Client: How does an antibody grip a surface that mixes small hydrophobic side chains with acidic ones, where burying the first risks stripping water from the second? The target is an SCP2 domain-containing protein from Brevibacillus, and the binder is an antibody Fv.

Target sequence: MTVQETMAALADKINANPAGLEGLRAVFHFQLKDSGLFQITFSENAVSVVEGGPDEAACILEMSDSNFIKLVRGELNPTMAFMMGKLKVKGDLGLSLKLQSILQKYQ

Starting Fv: VH: EVQLVQSGAELKKPGESLKISCKASGYRSTNYRIVWVRQMPGEGLEWMGSIYVSDSDTRYSLSFEGRVTFSVDKSTTTAYLQWSSLKVSDSAIYYCARNFRVIYAKGLKDPWGQGTLVTVSS VL: DIVMTQSPSSLSASVGDRVTITCRASQSIGSYLNWYQQKPGKAPKVLIYAASRLNSGIPSRFSGSGSGSHFTLTISSLQPEDFATYYCQEDPSPYRLTFGQGTKVEIK

Backbone model:
């Protein structure tokens, strides 16, 4: 699966049953090594995904495309990836932890 | 809410210069492109090119390269479209729009500017 | 450049009719295609993105389908407010944006 397909599939799962969001309102940027910049927005008990970064993000996550796909699949330990420098976080670290919790609910 | 507000209609003569604006309001990111689109009277939509707001990286369509200039003031989030010497054939409506690819959206809005009518006649 | 070709260029229809508009890309573009509606004197409005996903606030009588190089916009039961010109557009690449030539839907 491509990064775009992985993001679309994740968004489908979340929007079909958004209770796991617990009212999160935030904009995230994902800077992926080969695929570039993506924006994931949580608002109004829903999620949206675009290529680019049209809105200001409170949290920016940087990683390789393959590590992103593994992260979404639950095949990457996010704590170890962060400690090893495979996952870099800029901005609100608390939001990054909240995002990790959400991803686990939809794996 | 993001809005794109374009400058008002222009009535010009051939050979005059012109600069029209597209102001993005209601957001603070610069990580997107502003595209310019021409629509001649009774015609379809024609892509002119784009400019990336954060670094002014500019791309022109082959039809417009060398004929217009794009610029952006990121402190005011305003994009500009400029001619050094207008021709009667430049008479058209000019739209600006935010350019980003939607992968999955629920409730996303895709704002275009309202258009700027440029009339060039002697 | 990718050429986007719409068919038909115009059509006449009555309220309640099912209307189908097609768009072909000169190269495969996956599902990265949008559909726009434009009324006279107004800016274009996004109806469909990613070939088949309905934009917020757009009535469910609008639907899109297709992938690769062949795409369809369908209006299941035409309403008075649907008389307009419709454009397909390849979803923005980093540097390019191409429109079809448009399809004018007129009242019969």
């Amino acid at each position: 699966m491509t990064v775009q397909e992985t993001m679309a599939a994740l968004a489908d799962k979340i929007n079909a049953n958004p209770a796991g969001l617990e009212g999160l309102r935030a904009v995230f940027h994902f800077q992926l090594k080969d695929s570039g910049l993506f924006q994931i927005t949580f608002s109004e008990n829903a999620v949206s995904v675009v290529e680019g970064g049209p809105d200001e993000a409170a949290c920016i996550l940087e990683m390789s495309d393959s590590n992103f796909i593994k992260l979404v699949r639950g095949e990457l330990n996010p704590t170890m990836a962060f400690m090893m420098g495979k996952l870099k976080v800029k901005g609100d670290l608390g939001l990054s932890l909240k995002l990790q919790s959400i991803l686990q609910k939809y794996q | 809410e993001v809005q794109l507000v374009q400058s008002g209609a222009e009535l010009k003569k051939p050979g005059e210069s012109l600069k029209i604006s597209c102001k993005a309001s209601g957001y603070r990111s610069t990580n997107y492109r502003i595209v310019w689109v021409r629509q001649m009277p009774g015609e379809g939509l024609e892509w002119m090119g784009s400019i990336y707001v954060s670094d002014s990286d500019t791309r022109y369509s082959l039809s417009f390269e060398g004929r217009v200039t794009f610029s952006v003031d990121k402190s005011t989030t305003t994009a500009y479209l400029q001619w050094s010497s207008l021709k009667v054939s430049d008479s058209a409506i000019y739209y600006c729009a935010r350019n980003f690819r939607v992968i999955y959206a629920k409730g996303l809005k895709d704002p275009w500017g309202q258009g700027t009518l440029v009339t060039v006649s002697s | 450049d990718i050429v986007m070709t719409q068919s038909p260029s115009s059509l006449s229809a009555s309220v309640g009719d099912r209307v189908t508009i097609t768009c072909r890309a000169s190269q495969s573009i996956g599902s990265y295609l949008n559909w726009y509606q434009q009324k006279p004197g107004k800016a274009p409005k996004v109806l469909i993105y990613a070939a088949s996903r309905l934009n917020s606030g757009i009535p469910s009588r609008f639907s899109g389908s297709g992938s690769g190089s062949h795409f369809t916009l369908t209006i299941s039961s035409l309403q008075p407010e649907d008389f307009a010109t419709y454009y397909c557009q390849e979803d923005p690449s980093p540097y390019r944006l191409t429109f079809g030539q448009g399809t004018k839907v007129e009242i019969k």

Consultant: All structures and outcomes here come from calculation, with nothing measured in a laboratory. HC and LC mark the binder's heavy and light chains, each numbered sequentially. Every variant is compared with the parent sequence, meaning the best design so far, and only a favored variant replaces it.

Client: What does HC Y104L do in CDR-H3?

Consultant: Predicted affinity falls. The tyrosine lies against target helix residues A11, D12 and N15, hydrogen-bonds to D12, and pairs its backbone with target V49. Leucine cannot make that side-chain bond, but the variant has no reliable modelled placement, so the cause is uncertain.

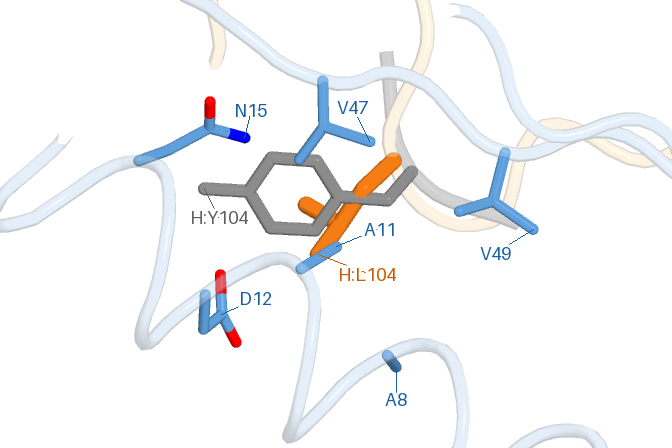
HC Y104L beside target A11, D12, N15 and V49, with the old side chain gray, the new one orange and target residues blue. Dashes in these pictures mark polar contacts in a single prediction; only those that persist from model to model count as bonds in the text.

Client: And HC R28V, in CDR-H1?

Consultant: The calculation strongly favors it, and it is kept. Arginine forms a salt bridge with target E56, whereas valine only grazes that loop. However, backbone hydrogen bonds appear from HC Y27 to target E56 and from HC S29 to target P54. Closer backbone pairing plausibly outweighs the lost charge pair.

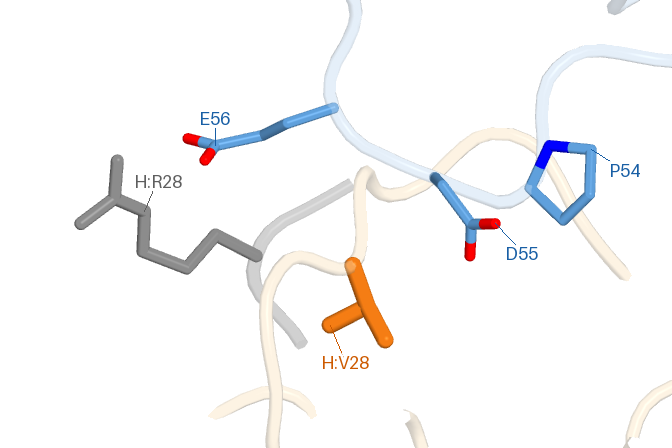
HC R28V with target P54, D55 and E56.

Client: What about HC S54G+L108Y?

Consultant: Predicted affinity rises, so both substitutions carry forward. HC 54 has no persistent target contact either way. At HC 108, leucine skims target S48 and V50, while tyrosine rests on S48 and hydrogen-bonds to target D55, although the HC K106 backbone loses its bond to S48. Tyrosine's reach may help, but its share is not isolated.

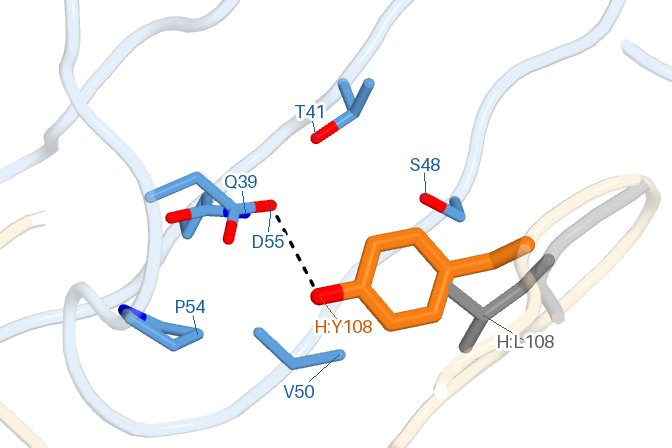
HC L108Y with target S48, V50 and D55.

Client: How does HC Y104V fare?

Consultant: The predicted effect is positive, and valine joins the parent sequence. It gives up tyrosine's bond to target D12, sits against target A8, A11 and V49, and preserves the backbone pairing. LC R53 now forms a salt bridge with D12. A compact side chain may fit these alanines while leaving the acid accessible to another partner.

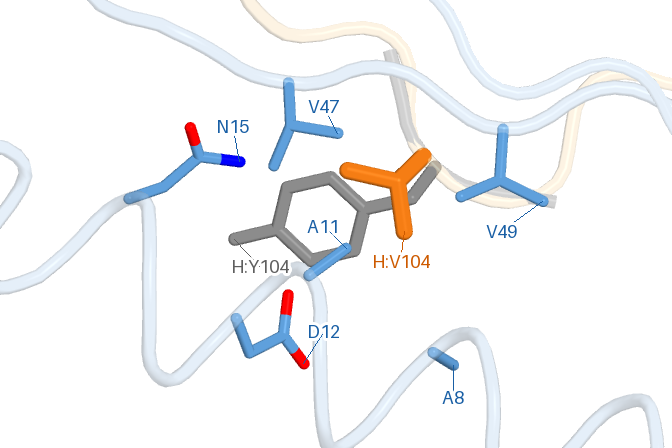
HC Y104V with target A8, A11, D12 and V49.

Client: Suppose the variant is HC Y32H+V104Y?

Consultant: It is disfavored by the calculation. Histidine contacts target P54 as tyrosine does, while HC Y104 recovers its bond to target D12 but lacks valine's contact with target A8. This agrees with the preference for valine, though the histidine may also contribute.

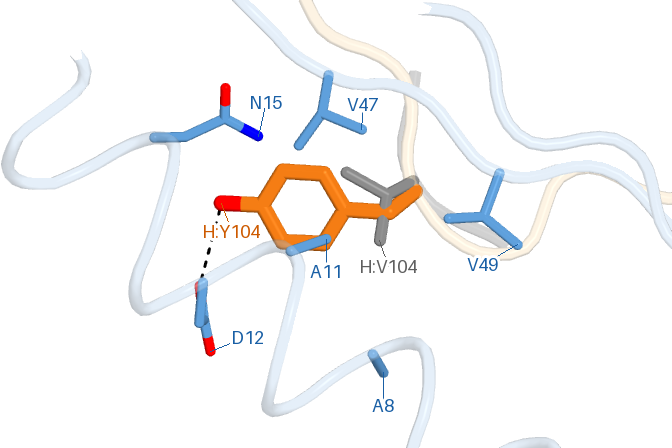
HC V104Y with target A8, A11, D12 and N15.

Client: What happens with HC F100M?

Consultant: Predicted affinity falls sharply. Phenylalanine covers target V50 and P54, whereas methionine only brushes P54, and HC Y108 loses its bond to target D55. The flexible chain seems a poor replacement for a ring on this hydrophobic patch.

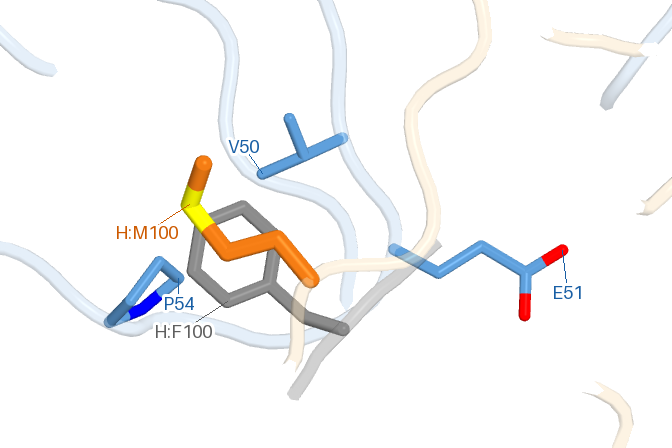
HC F100M with target V50, E51 and P54.

Client: And HC F100Y+K106L?

Consultant: The predicted effect is strongly negative. Tyrosine still covers target V50 and P54, and leucine adds target A46 to lysine's contact with target N15. Yet HC Y108 loses its hold on target S48, V50 and D55. That disturbance may explain the cost, and either substitution could cause it.

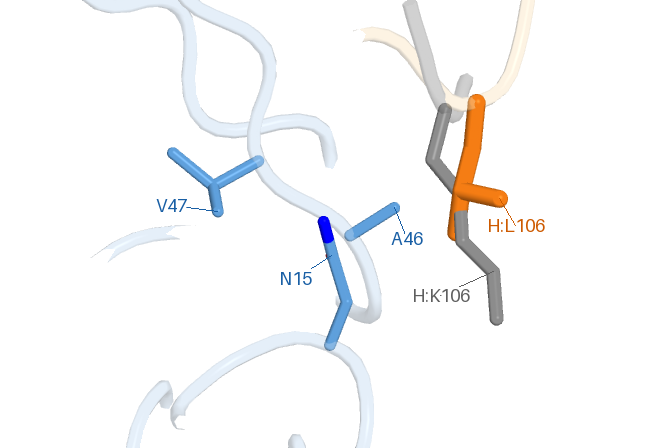
HC K106L with target N15, A46 and V47.

Client: What comes of HC R101F+V104I?

Consultant: The calculation strongly disfavors it. In the parent sequence, these positions pair their backbones with target E51 and V49. The variant removes a positive charge beside E51 and adds bulk near the helix, but no dependable complex emerges to show which matters.

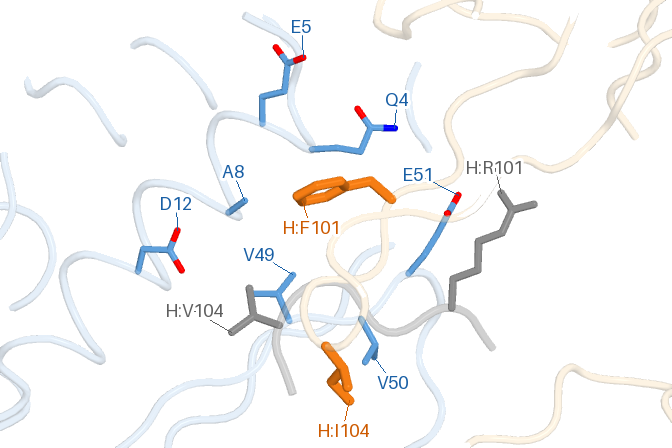
HC R101F+V104I with target A8, D12, V49 and E51.

Client: How about HC Y108H + LC R53K?

Consultant: There is a large fall in predicted affinity. Histidine sustains none of tyrosine's contacts with target S48, V50 and D55, and lysine does not maintain arginine's salt bridge to target D12. Both replacements are shorter, so lost reach is a reasonable guess, though their effects cannot be separated.

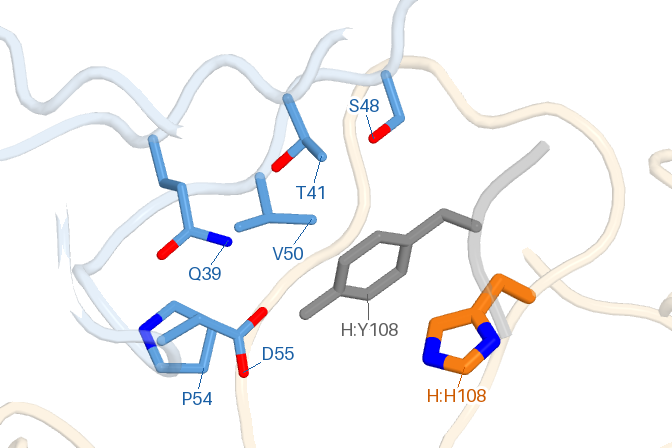
HC Y108H with target S48, V50 and D55.

Client: What does HC F100W+R101K give?

Consultant: A strongly negative predicted effect. Tryptophan retains contact with target V50 and P54, and lysine retains the packing and backbone bond with target E51. Farther off, HC Y27 loses its backbone bond to target E56. The local contacts do not explain so large a drop.

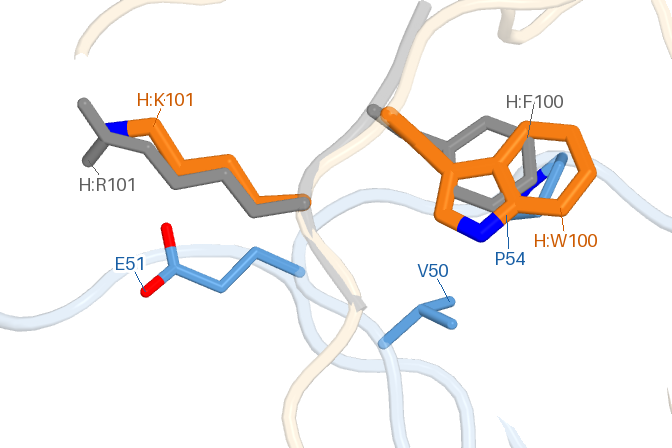
HC F100W+R101K with target V50, E51 and P54.

Client: And HC Y108G alone?

Consultant: Predicted affinity falls steeply. Glycine loses the ring's packing on target S48 and V50 and the hydrogen bond to target D55. HC K106 picks up contacts with target A46 and S48, apparently without compensating. This single substitution shows that the tyrosine matters, though glycine may also loosen the loop.

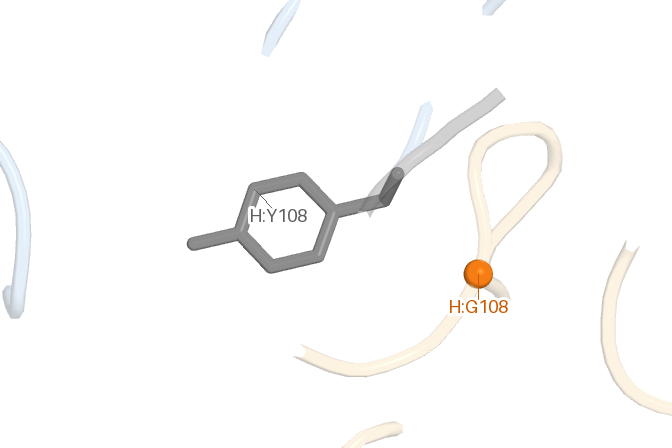
HC Y108G, with the old binder laid onto the new pose and no target residue near enough to draw.

Client: What about HC S29R+Y108L?

Consultant: This pair is heavily disfavored by the calculation. Arginine reaches target E56 but gives up serine's side-chain bonds to the backbone of target G53 and P54, and HC Y27 loses its pairing with E56. Leucine keeps target S48 but not V50 or D55. Either loss of polar contact could be costly.

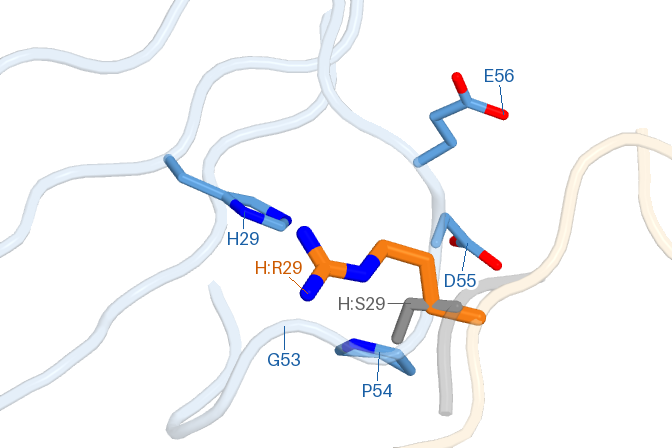
HC S29R with target G53, P54, D55 and E56.

Client: How does HC F100P compare?

Consultant: Predicted affinity falls a long way. Proline still touches target V50 and P54, but target D55 loses its contact with HC S29 and its bond to HC Y108. Proline's constrained backbone may shift the surrounding residues.

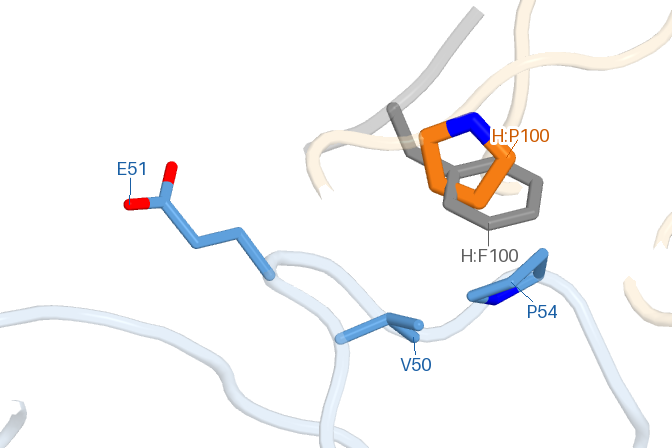
HC F100P with target V50, E51 and P54.

Client: What does LC P92F+P94K do in CDR-L3?

Consultant: The calculation favors it, and both substitutions enter the parent sequence. Neither position contacts the target consistently, before or after, so the contacts offer no explanation. Replacing prolines could alter the loop's shape, but that is conjecture.

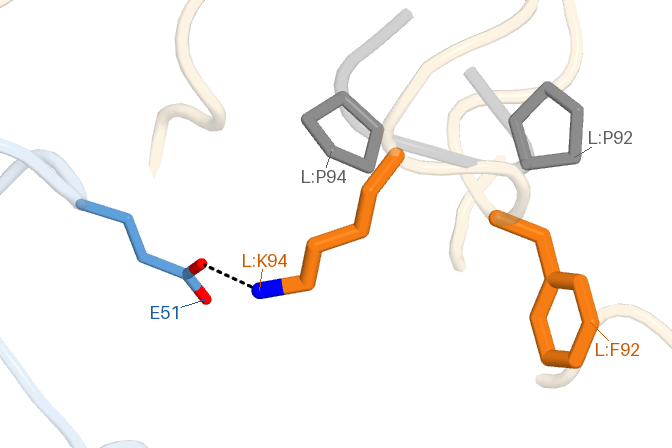
LC P92F+P94K with target E51.

Client: And HC V28R+Y108F?

Consultant: The predicted effect is large and negative. Arginine regains its salt bridge with target E56, while the backbone pairing of HC Y27 and S29 with that loop disappears. Phenylalanine, lacking the hydroxyl, keeps target V50 but loses S48 and D55. Both changes echo earlier variants, so neither takes sole blame.

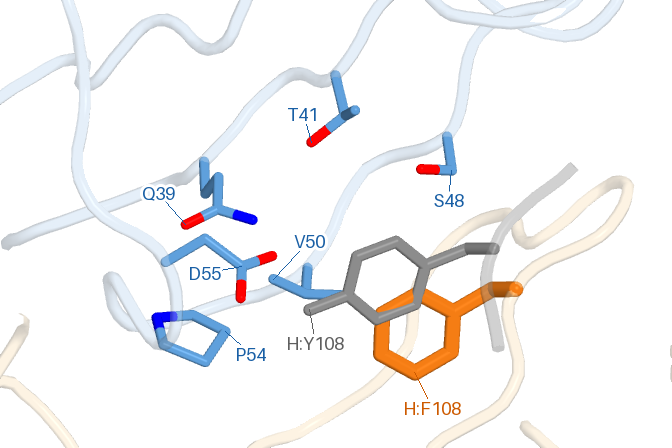
HC Y108F with target S48, V50 and D55.

Client: What follows from HC R98I+V104I?

Consultant: Predicted affinity falls greatly. HC R98 bonds to the backbone of target P54 and forms a salt bridge with target D55, which isoleucine's side chain cannot do. HC I104 may also crowd valine's place against target A8 and A11. With no trustworthy modelled complex, both ideas stay tentative.

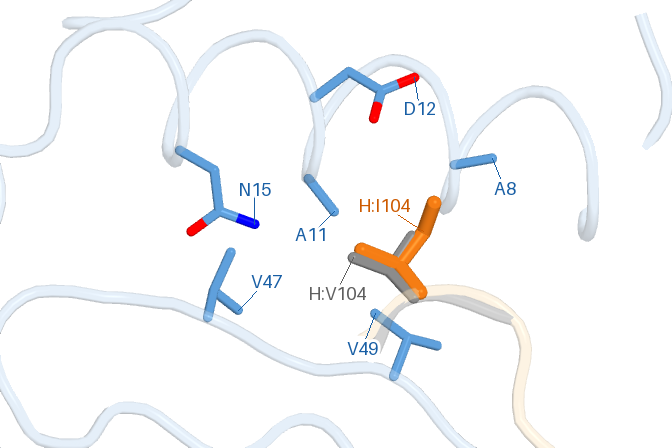
HC V104I with target A8, A11 and V49.

Client: And HC F100Y+V102A?

Consultant: It is strongly disfavored by the calculation. Tyrosine keeps phenylalanine's contacts with target V50 and P54, while alanine scarcely reaches V50, where valine sits firmly. Thinner packing or an awkwardly placed hydroxyl could be responsible.

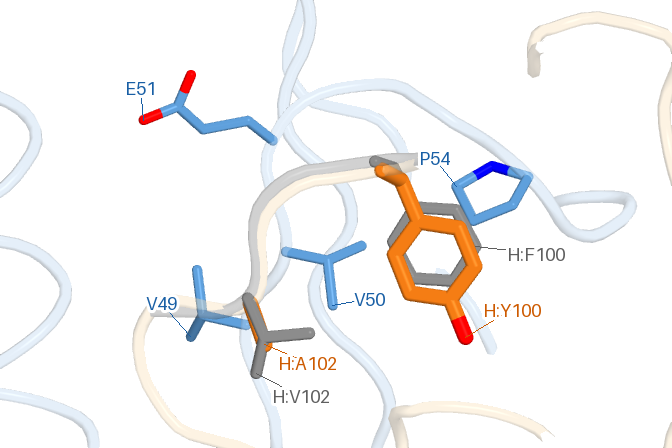
HC F100Y+V102A with target V49, V50, E51 and P54.

Client: Which design comes out best overall?

Consultant: The one carrying HC R28V+S54G+Y104V+L108Y and LC P92F+P94K. Its predicted affinity is far above that of the start, and its interface is modelled with confidence.

Its sequence is: VH: EVQLVQSGAELKKPGESLKISCKASGYVSTNYRIVWVRQMPGEGLEWMGSIYVGDSDTRYSLSFEGRVTFSVDKSTTTAYLQWSSLKVSDSAIYYCARNFRVIVAKGYKDPWGQGTLVTVSS VL: DIVMTQSPSSLSASVGDRVTITCRASQSIGSYLNWYQQKPGKAPKVLIYAASRLNSGIPSRFSGSGSGSHFTLTISSLQPEDFATYYCQEDFSKYRLTFGQGTKVEIK

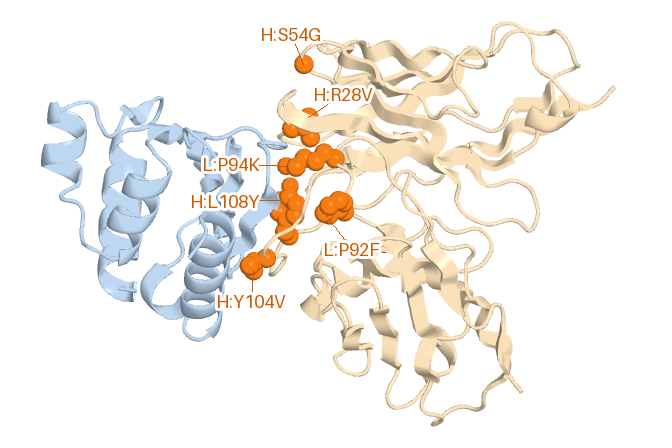
The whole final complex, with the target pale blue, the binder pale orange and side chains that differ from the start as orange spheres.

Client: So what does this target want from a binder?

Consultant: The predictions favor backbone pairing supported by closely fitted side chains. HC R101, I103 and V104 pair with the target strand at E51 and V49, while HC Y27 and S29 pair with the target loop at E56 and P54. Valine is preferred over arginine at HC 28, and over tyrosine at HC 104 beside the helix alanines. Target V50 and P54 are best served by phenylalanine at HC 100, with HC V102 alongside. In the favored design, the acids have specific partners: HC R98 and Y108 for target D55, HC R101 for target E51, and LC R53 for target D12.

The predictions argue against trading backbone bonds for a salt bridge at HC 28, replacing HC F100 or Y108, or placing leucine at HC 104. Isoleucine there is also suspect, although it appears only in paired substitutions. Even replacements that keep their own contacts can be disfavored, so the bonds made by other residues need watching too.